# Fitting a nanobody to a putative zinc protease domain

The target is a putative ATP-dependent zinc protease domain-containing protein from Pseudomonadota, possibly just one domain of it. The site is mostly strands, flanked by loops and a short helical stretch, and mixes acidic side chains with hydrophobic ones.

Target sequence: MLVVGWQERVDLPLLGLTNLKAKIDTGARTSALHATEIVTFERDGMPWVHFHTRFDDDARDTDVECPILERRDVKNTSGIPETRIVIRTKLRIASRLWRIDLSLTERSEMKFRMIVGRTALRRHSILVNPSKRNLTTPTSAGAPDRKRTAT

Starting nanobody: QVQLVESGGGLVQAGGSLRLSCAASGATFGLHRMTWFRQAPGKEREFVAAVFKDGSYTTYLPSVKGRFTISRDNAKNTVYLQMSSLKPEDTAVYYCGGLERPPDRENIVKRYWGQGTQVTVSS

Modelled complex:
């Protein structure tokens, strides 16, 4: 049983994203990631997508190409229906790593580049504490120090 | 290392036209997609257009679709942006970008940037 807060630090390793601030949102069915430059193409007869996305600090970014799982109709933050490209990738929270479906949205959420939705949580023995945040972040995992302190 | 150099910017009246060029040089040739971006002062960089190496696919920012045309000459390692019906809102620094697939990464691609060329559209 893993208890998470309403906000956690997560990784999307296949997309090259680490320590990403994510909203844990049981009201959203499908997880979402803010992305730009969403371009579809064909590779080996299969549909593929390129997209660009950024870390929380905006100083770092990544460009990704991967297969399209499907196109899915969702509502944006303004409640307007739109069709989003959905990919399948891996999500890491704490020591757990599993496959999720992830929709790509060009509209930025105000505070979060990623939302972890209900379907990503259901089968993984995860409980959400709506009063807490960053429960899965180690207390000593502050800024990375490139200089080793051991002799 | 790949270098991208933009040219063709300048001052133009609203309704006018410009053609931007982006020449690629260096160790080359995984630039499977070339892009144009723009950035107005105080705003985030904005995608404008992209074209694949084989010319098979183009895409555009909705606000420029029908006014801008991206094209690519692989023999010259150059991508172009033909801009017509220019509006003051198109004023920005325009950047060329290129994407390369590193051989040891499955889903992550490497991006290169040019220095940019200024486009100013007066009313």
């Amino acid at each position: 049983m893993l208890v998470v807060g309403w906000q956690e630090r997560v990784d999307l390793p296949l997309l090259g994203l680490t320590n990403l601030k994510a909203k844990i949102d049981t009201g959203a069915r499908t997880s979402a990631l803010h992305a730009t430059e969403i371009v579809t193409f064909e590779r080996d007869g299969m549909p593929w997508v390129h997209f660009h996305t950024r870390f929380d600090d905006d100083a770092r970014d990544t460009d990704v190409e991967c297969p399209i799982l499907e196109r899915r109709d969702v509502k944006n933050t303004s409640g307007i229906p739109e069709t989003r490209i959905v990919i399948r990738t891996k999500l890491r929270i704490a020591s757990r790593l599993w496959r999720i479906d992830l929709s790509l949205t060009e509209r930025s959420e105000m505070k979060f580049r990623m939302i972890v939705g209900r379907t990503a949580l259901r089968r993984h023995s995860i409980l959400v504490n709506p009063s807490k945040r960053n429960l899965t972040t180690p207390t000593s995992a502050g800024a990375p120090d490139r200089k080793r302190t051991a002799t | 290392q790949v270098q991208l150099v933009e040219s063709g910017g300048g001052l133009v009246q609203a309704g006018g036209s410009l053609r931007l060029s982006c020449a690629a040089s260096g160790a080359t040739f995984g630039l499977h997609r070339m892009t144009w971006f723009r950035q107005a002062p105080g705003k985030e960089r904005e995608f404008v257009a992209a074209v694949f190496k084989d010319g098979s696919y183009t895409t555009y920012l909705p606000s420029v679709k029908g006014r801008f045309t991206i094209s690519r000459d692989n023999a010259k390692n150059t991508v172009y942006l033909q801009m017509s019906s220019l509006k003051p809102e198109d004023t920005a620094v325009y950047y060329c970008g290129g994407l390369e697939r590193p051989p040891d990464r499955e889903n992550i691609v490497k991006r290169y940037w040019g220095q940019g060329t200024q486009v100013t559209v007066s009313s």

Numbering runs sequentially along each chain, without an antibody scheme. All structures and binding outcomes here come from computer prediction rather than measurement. Each design modifies the running best and is compared with it.

## 1. L99->R

Problem: L99, in the binder's CDR3, rests against target H50. What does L99->R do?

Solution: Predicted binding is greatly reduced, and the nanobody cannot be placed reliably. A charged side chain may be a poor substitute for leucine's nonpolar contact.

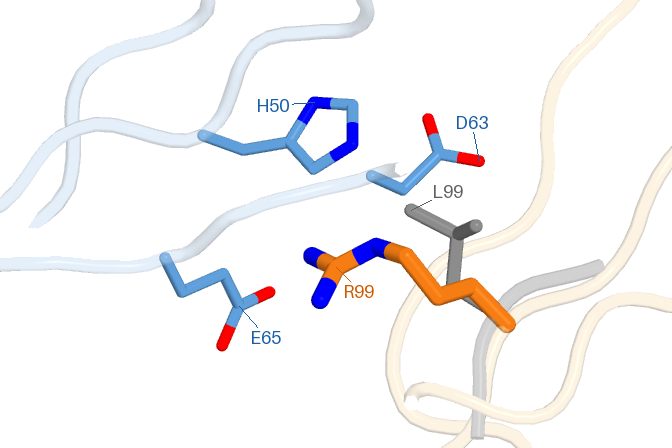
L99->R overlaid on the earlier pose near target H50, D63 and E65, with the old side chain gray, the new one orange and target residues blue. Throughout, dashed lines are the polar contacts of just the one model drawn; some don't hold up in repeat predictions, and the text doesn't count them.

## 2. R101->Y

Problem: CDR3's R101 forms a salt bridge with target E65, but also lies near the positive target R43. How does R101->Y fare?

Solution: The design is predicted to bind far more weakly, with an uncertain pose. In this setting, attraction to E65 may outweigh repulsion from R43.

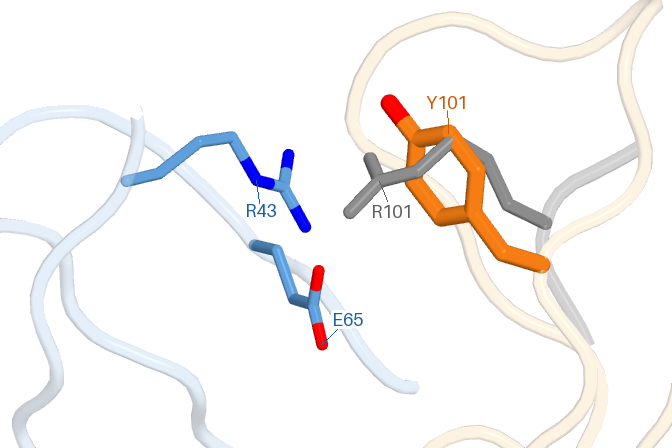
R101->Y with target R43 and E65.

## 3. R111->G

Problem: R111 in CDR3 makes salt bridges to target E37 and D63 and lies against the latter. What follows from R111->G?

Solution: Predicted binding drops sharply, and no dependable pose emerges. Glycine has no side chain to pair with these acids, and probably loosens the loop too.

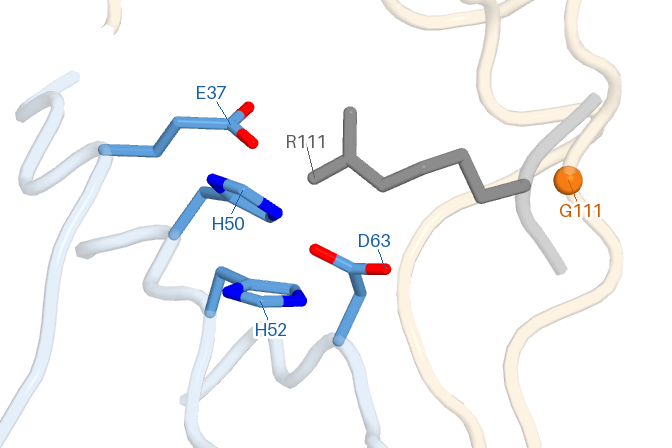
R111->G overlaid on the earlier pose, with target E37, H50, H52 and D63.

## 4. R33->V

Problem: CDR1's R33 touches and hydrogen-bonds to target H50, and pairs with target E65. What happens with R33->V?

Solution: Much weaker binding is predicted, with the placement unresolved. Short, branched valine may lack the reach this position needs, and nothing replaces the lost charge.

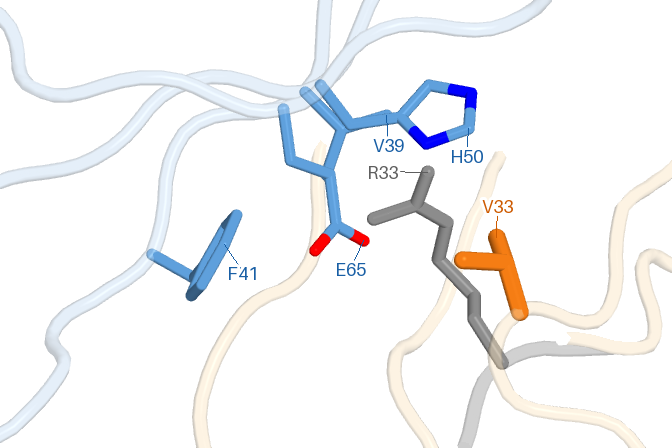
R33->V with target V39, F41, H50 and E65.

## 5. I108->V

Problem: I108 in CDR3 leans on target L15, in the helical stretch. What is the effect of trimming a carbon with I108->V?

Solution: Predicted binding is improved, and this becomes the running best. V108 still meets L15. The smaller side chain may fit more comfortably, though the contacts alone do not explain the gain.

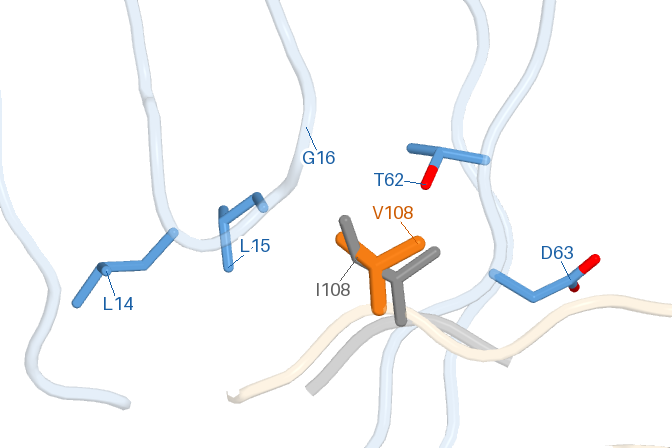
I108->V with target L14, L15, G16, T62 and D63.

## 6. F52->Q

Problem: The binder's F52, in CDR2, sits against target F41. How does the polar substitution F52->Q compare?

Solution: It is predicted to bind more tightly and is carried forward. Q52 hydrogen-bonds to the backbone of target E42. Binder R33 now touches F41, while binder T59 gains contact with target V39 and a hydrogen bond to the backbone of target T40. Glutamine probably suits the strand's exposed backbone and lets its neighbors settle closer.

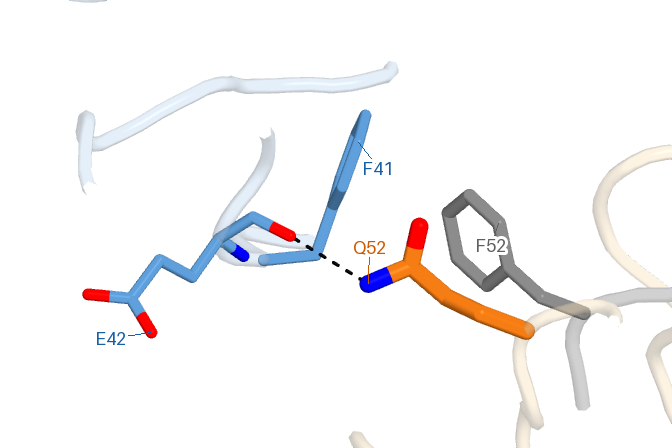
F52->Q with target F41 and E42.

## 7. Q52->S, Y57->S, N107->F and V109->L

Problem: In CDR2, Q52 and Y57 hydrogen-bond to target E42. In CDR3, N107 touches target L14 and C66, and V109 touches target D63 and E65; their backbones pair with E65 and D63, respectively. What do Q52->S, Y57->S, N107->F and V109->L do together?

Solution: Predicted binding is greatly reduced. Neither serine holds a lasting contact, and binder H32 and R45 lose target E65 and E37, respectively. The backbone pairing survives and F107 also reaches target P67, but L109 no longer nestles against D63. Losing CDR2's grip is a plausible cause, though no substitution is isolated.

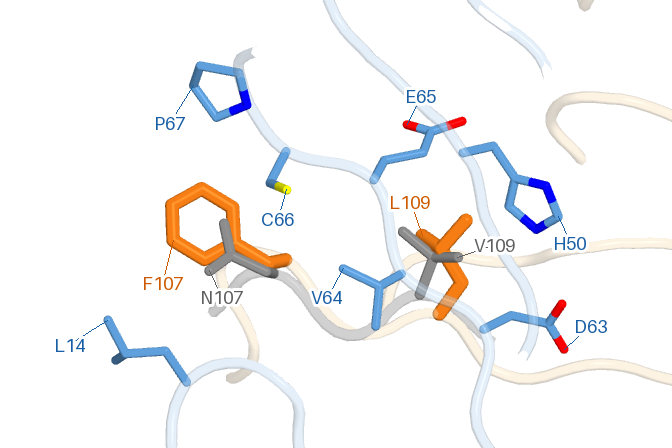
N107->F and V109->L with target L14, H50 and D63 through P67.

## 8. R33->H, Y57->V, L99->M and V109->I

Problem: Binder R33 contacts target F41, H50 and E65. Binder Y57 meets target E42, L99 meets H50, and V109 meets D63 and E65. What comes of R33->H, Y57->V, L99->M and V109->I?

Solution: The combination is predicted to bind far more weakly and has no trustworthy pose. Giving up R33's salt bridge and Y57's hydrogen bond without compensation may contribute, but the blame cannot be divided.

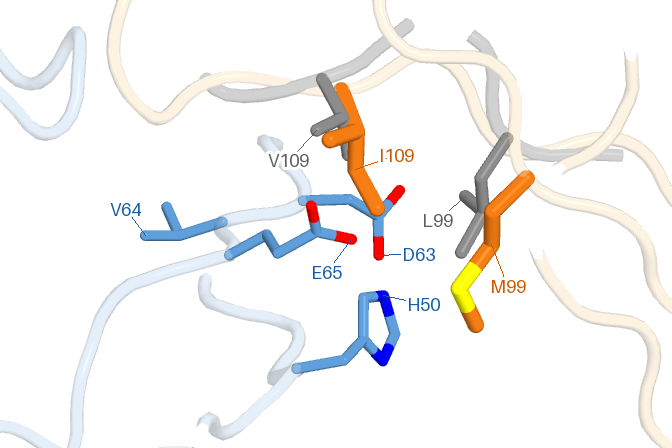
V109->I and L99->M with target H50, D63, V64 and E65.

## 9. V109->R

Problem: Binder V109 pairs backbones with target D63 and lies against it and E65. What does V109->R do beside these acids?

Solution: Predicted binding falls steeply, leaving the pose in doubt. Nearby negative charge is evidently not enough. Binder R33 already pairs with E65, so another arginine may crowd it.

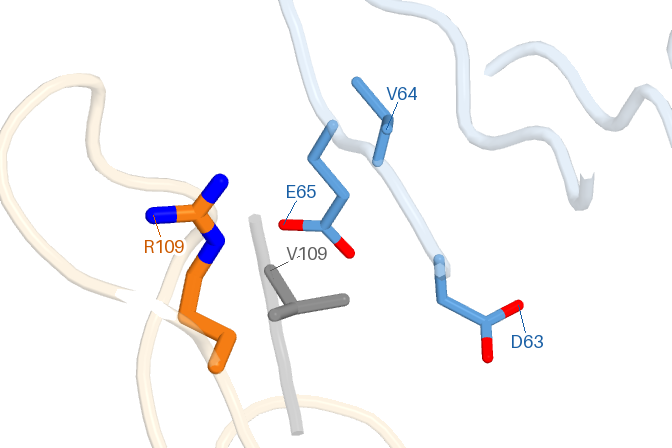
V109->R overlaid on the earlier pose, with target D63, V64 and E65.

## 10. R33->G, Y57->A, T59->D and R111->K

Problem: Binder R33 spans target F41, H50 and E65, while Y57 and T59 contact the strand from target V39 to E42. Binder R111 engages target E37, H50 and D63. How do R33->G, Y57->A, T59->D and R111->K fare?

Solution: Binding is predicted to be much weaker, with no settled placement. Glycine and alanine strip away contact surface, aspartate adds charge beside hydrophobic V39, and lysine lacks arginine's broad hydrogen-bonding tip. Any of these could matter.

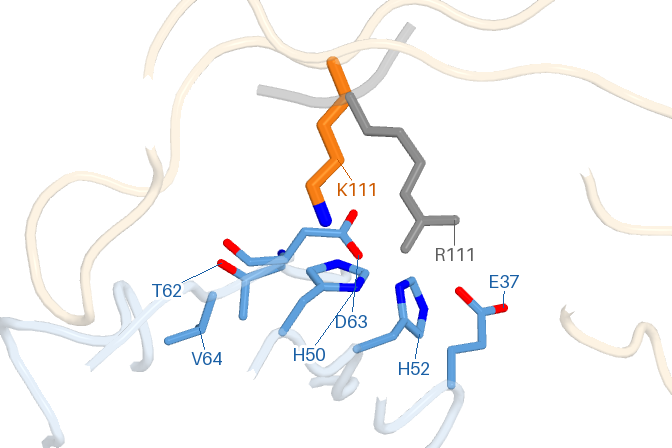
R111->K overlaid on the earlier pose, with target E37, H50, H52, T62, D63 and V64.

## 11. R33->M, Y57->N, N107->W and V109->R

Problem: Binder R33 touches target F41 and H50 and pairs with E65, while Y57 holds target E42. Binder N107 and V109 follow the strand from target D63 to C66, with N107 also touching L14. What results from R33->M, Y57->N, N107->W and V109->R?

Solution: Predicted binding is improved, and all four enter the running best. W107 spreads across target L14, L15, E65, C66 and P67. M33 rests against V39 and H50, N57 touches F41 and hydrogen-bonds to E42's backbone, and R109 forms a salt bridge with E65 despite nearby target R43. CDR3's backbone pairing persists, and binder L99 gains contact with D63. Binder Q52 and T59 lose their hydrogen bonds to the target backbone, and R45 loses its salt bridge.

V109->R alone greatly reduced predicted binding, so context matters. Removing R33 may free E65 for the new arginine, though this design cannot assign credit.

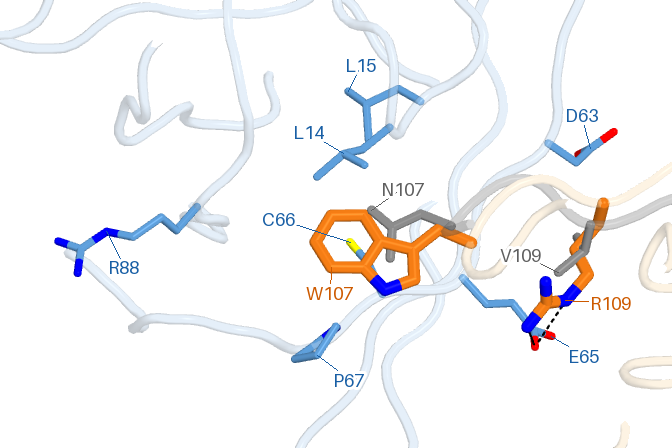
N107->W and V109->R with target L14, L15, D63, E65, C66, P67 and R88.

## 12. T59->S

Problem: CDR2's T59 rests against target V39. What does removing a methyl group with T59->S do?

Solution: Predicted binding is essentially unchanged, and T59 stays. Serine only grazes V39, suggesting that this contact contributes little.

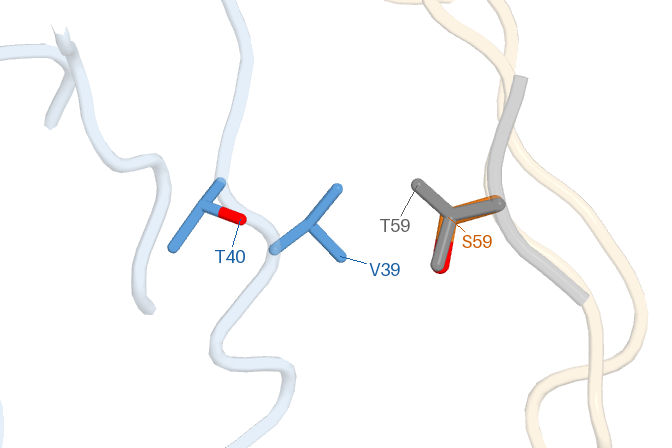
T59->S with target V39 and T40.

## 13. W107->M

Problem: Binder W107 covers target L14, L15 and E65 through P67. How does W107->M, another hydrophobic side chain, compare?

Solution: It is predicted to bind far more weakly. M107 keeps the backbone bond to E65, but its side chain meets only C66. Binder R111 no longer lies against target D63, and R101 sits near the like-charged target R43. This isolated substitution suggests that the patch needs tryptophan's broad ring, beyond hydrophobicity alone.

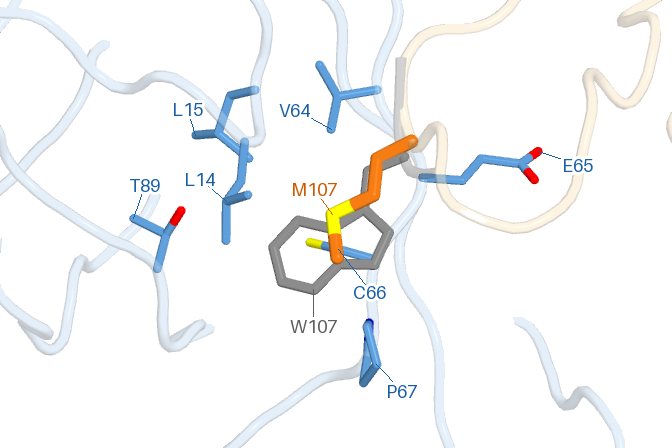
W107->M with target L14, L15, V64 through P67, and T89.

## 14. H32->K, L99->Y, R105->K and V108->Q

Problem: Binder H32 hydrogen-bonds to target E65, and R105 to the backbone of target P13. Binder L99 touches target D63, and V108 touches L15. What do H32->K, L99->Y, R105->K and V108->Q do?

Solution: Predicted binding stays about level, so the running best stands. Neither lysine keeps a stable contact. However, Y99 adds target H50 and Q108 adds G16, while binder W107 reaches target T89 and R111 engages target H52. Gains and losses may cancel.

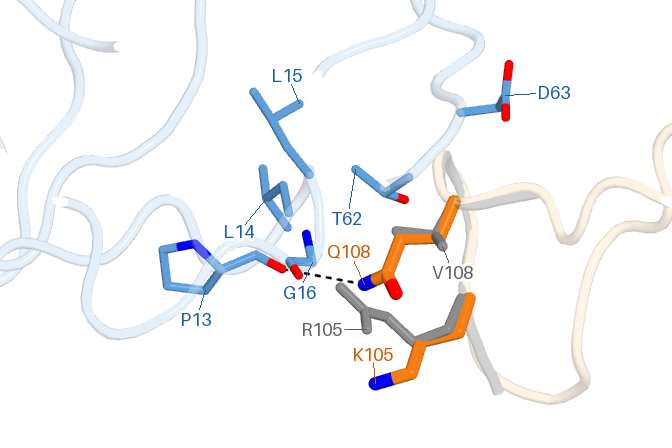
V108->Q and R105->K with target P13 through G16, T62 and D63.

## 15. H32->K, N57->H, R109->F and R111->Y

Problem: Binder H32 and R109 engage target E65, N57 meets target F41 and E42, and R111 holds target E37, H50 and D63. What follows from H32->K, N57->H, R109->F and R111->Y?

Solution: A large loss of binding is predicted, with no reliable pose. Aromatic rings cannot replace the arginines' salt bridges, a likely cause that the accompanying substitutions leave unproven.

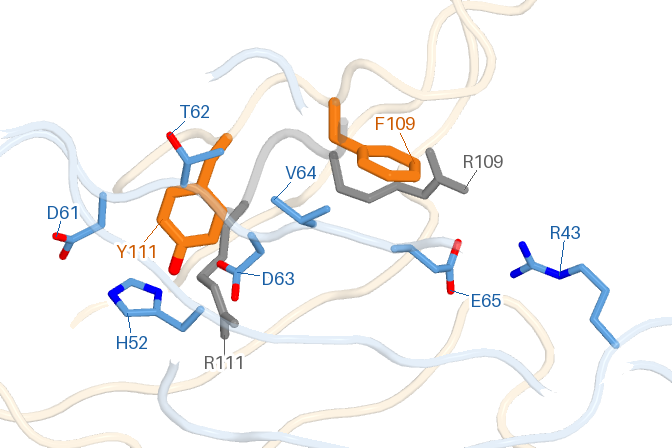
R109->F and R111->Y with target R43, H52 and D61 through E65.

## 16. T59->D, L99->F, V108->D and R109->F

Problem: Binder T59 touches target V39, L99 touches D63, V108 touches L15, and R109 pairs with E65. How do T59->D, L99->F, V108->D and R109->F fare?

Solution: Predicted binding is greatly reduced, and the placement is unclear. The design removes a positive charge and adds negative ones beside hydrophobic residues of an acidic site. That mismatch may explain the result, although individual effects are unknown.

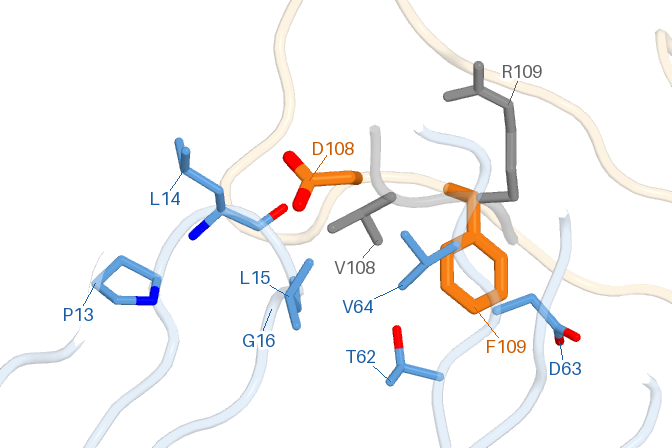
R109->F and V108->D overlaid on the earlier pose, with target P13 through G16 and T62 through V64.

## What this target wants

The overall best is design 11, which carries R33->M, F52->Q, Y57->N, N107->W, I108->V and V109->R. It is predicted to bind far more tightly than the starting nanobody, with a confidently modelled interface.

Final nanobody: QVQLVESGGGLVQAGGSLRLSCAASGATFGLHMMTWFRQAPGKEREFVAAVQKDGSNTTYLPSVKGRFTISRDNAKNTVYLQMSSLKPEDTAVYYCGGLERPPDREWVRKRYWGQGTQVTVSS

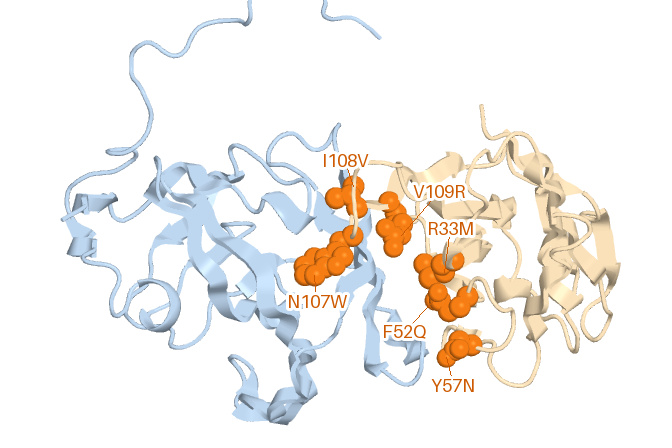
The final complex, with the target pale blue, the binder pale orange and side chains that differ from the start as orange spheres.

The predictions favor a CDR3 whose backbone pairs with target E65 and D63 through binder positions 107 and 109. They favor a broad tryptophan at 107 over the L14, L15 and P67 patch, a compact valine at 108, and arginine at 111 for target E37 and D63. Arginine at 109 suits E65 only in context, seen here alongside methionine at 33. In CDR2, glutamine at 52 and asparagine at 57 fit around target F41 and E42, while 59 accepts threonine or serine.

The predictions disfavor shrinking 107 to methionine or removing the side chain at 111 and, in the starting design, valine at 33, arginine at 99 or tyrosine at 101. More tentatively, avoid aspartate at 59 or 108 and crowding arginines around target E65.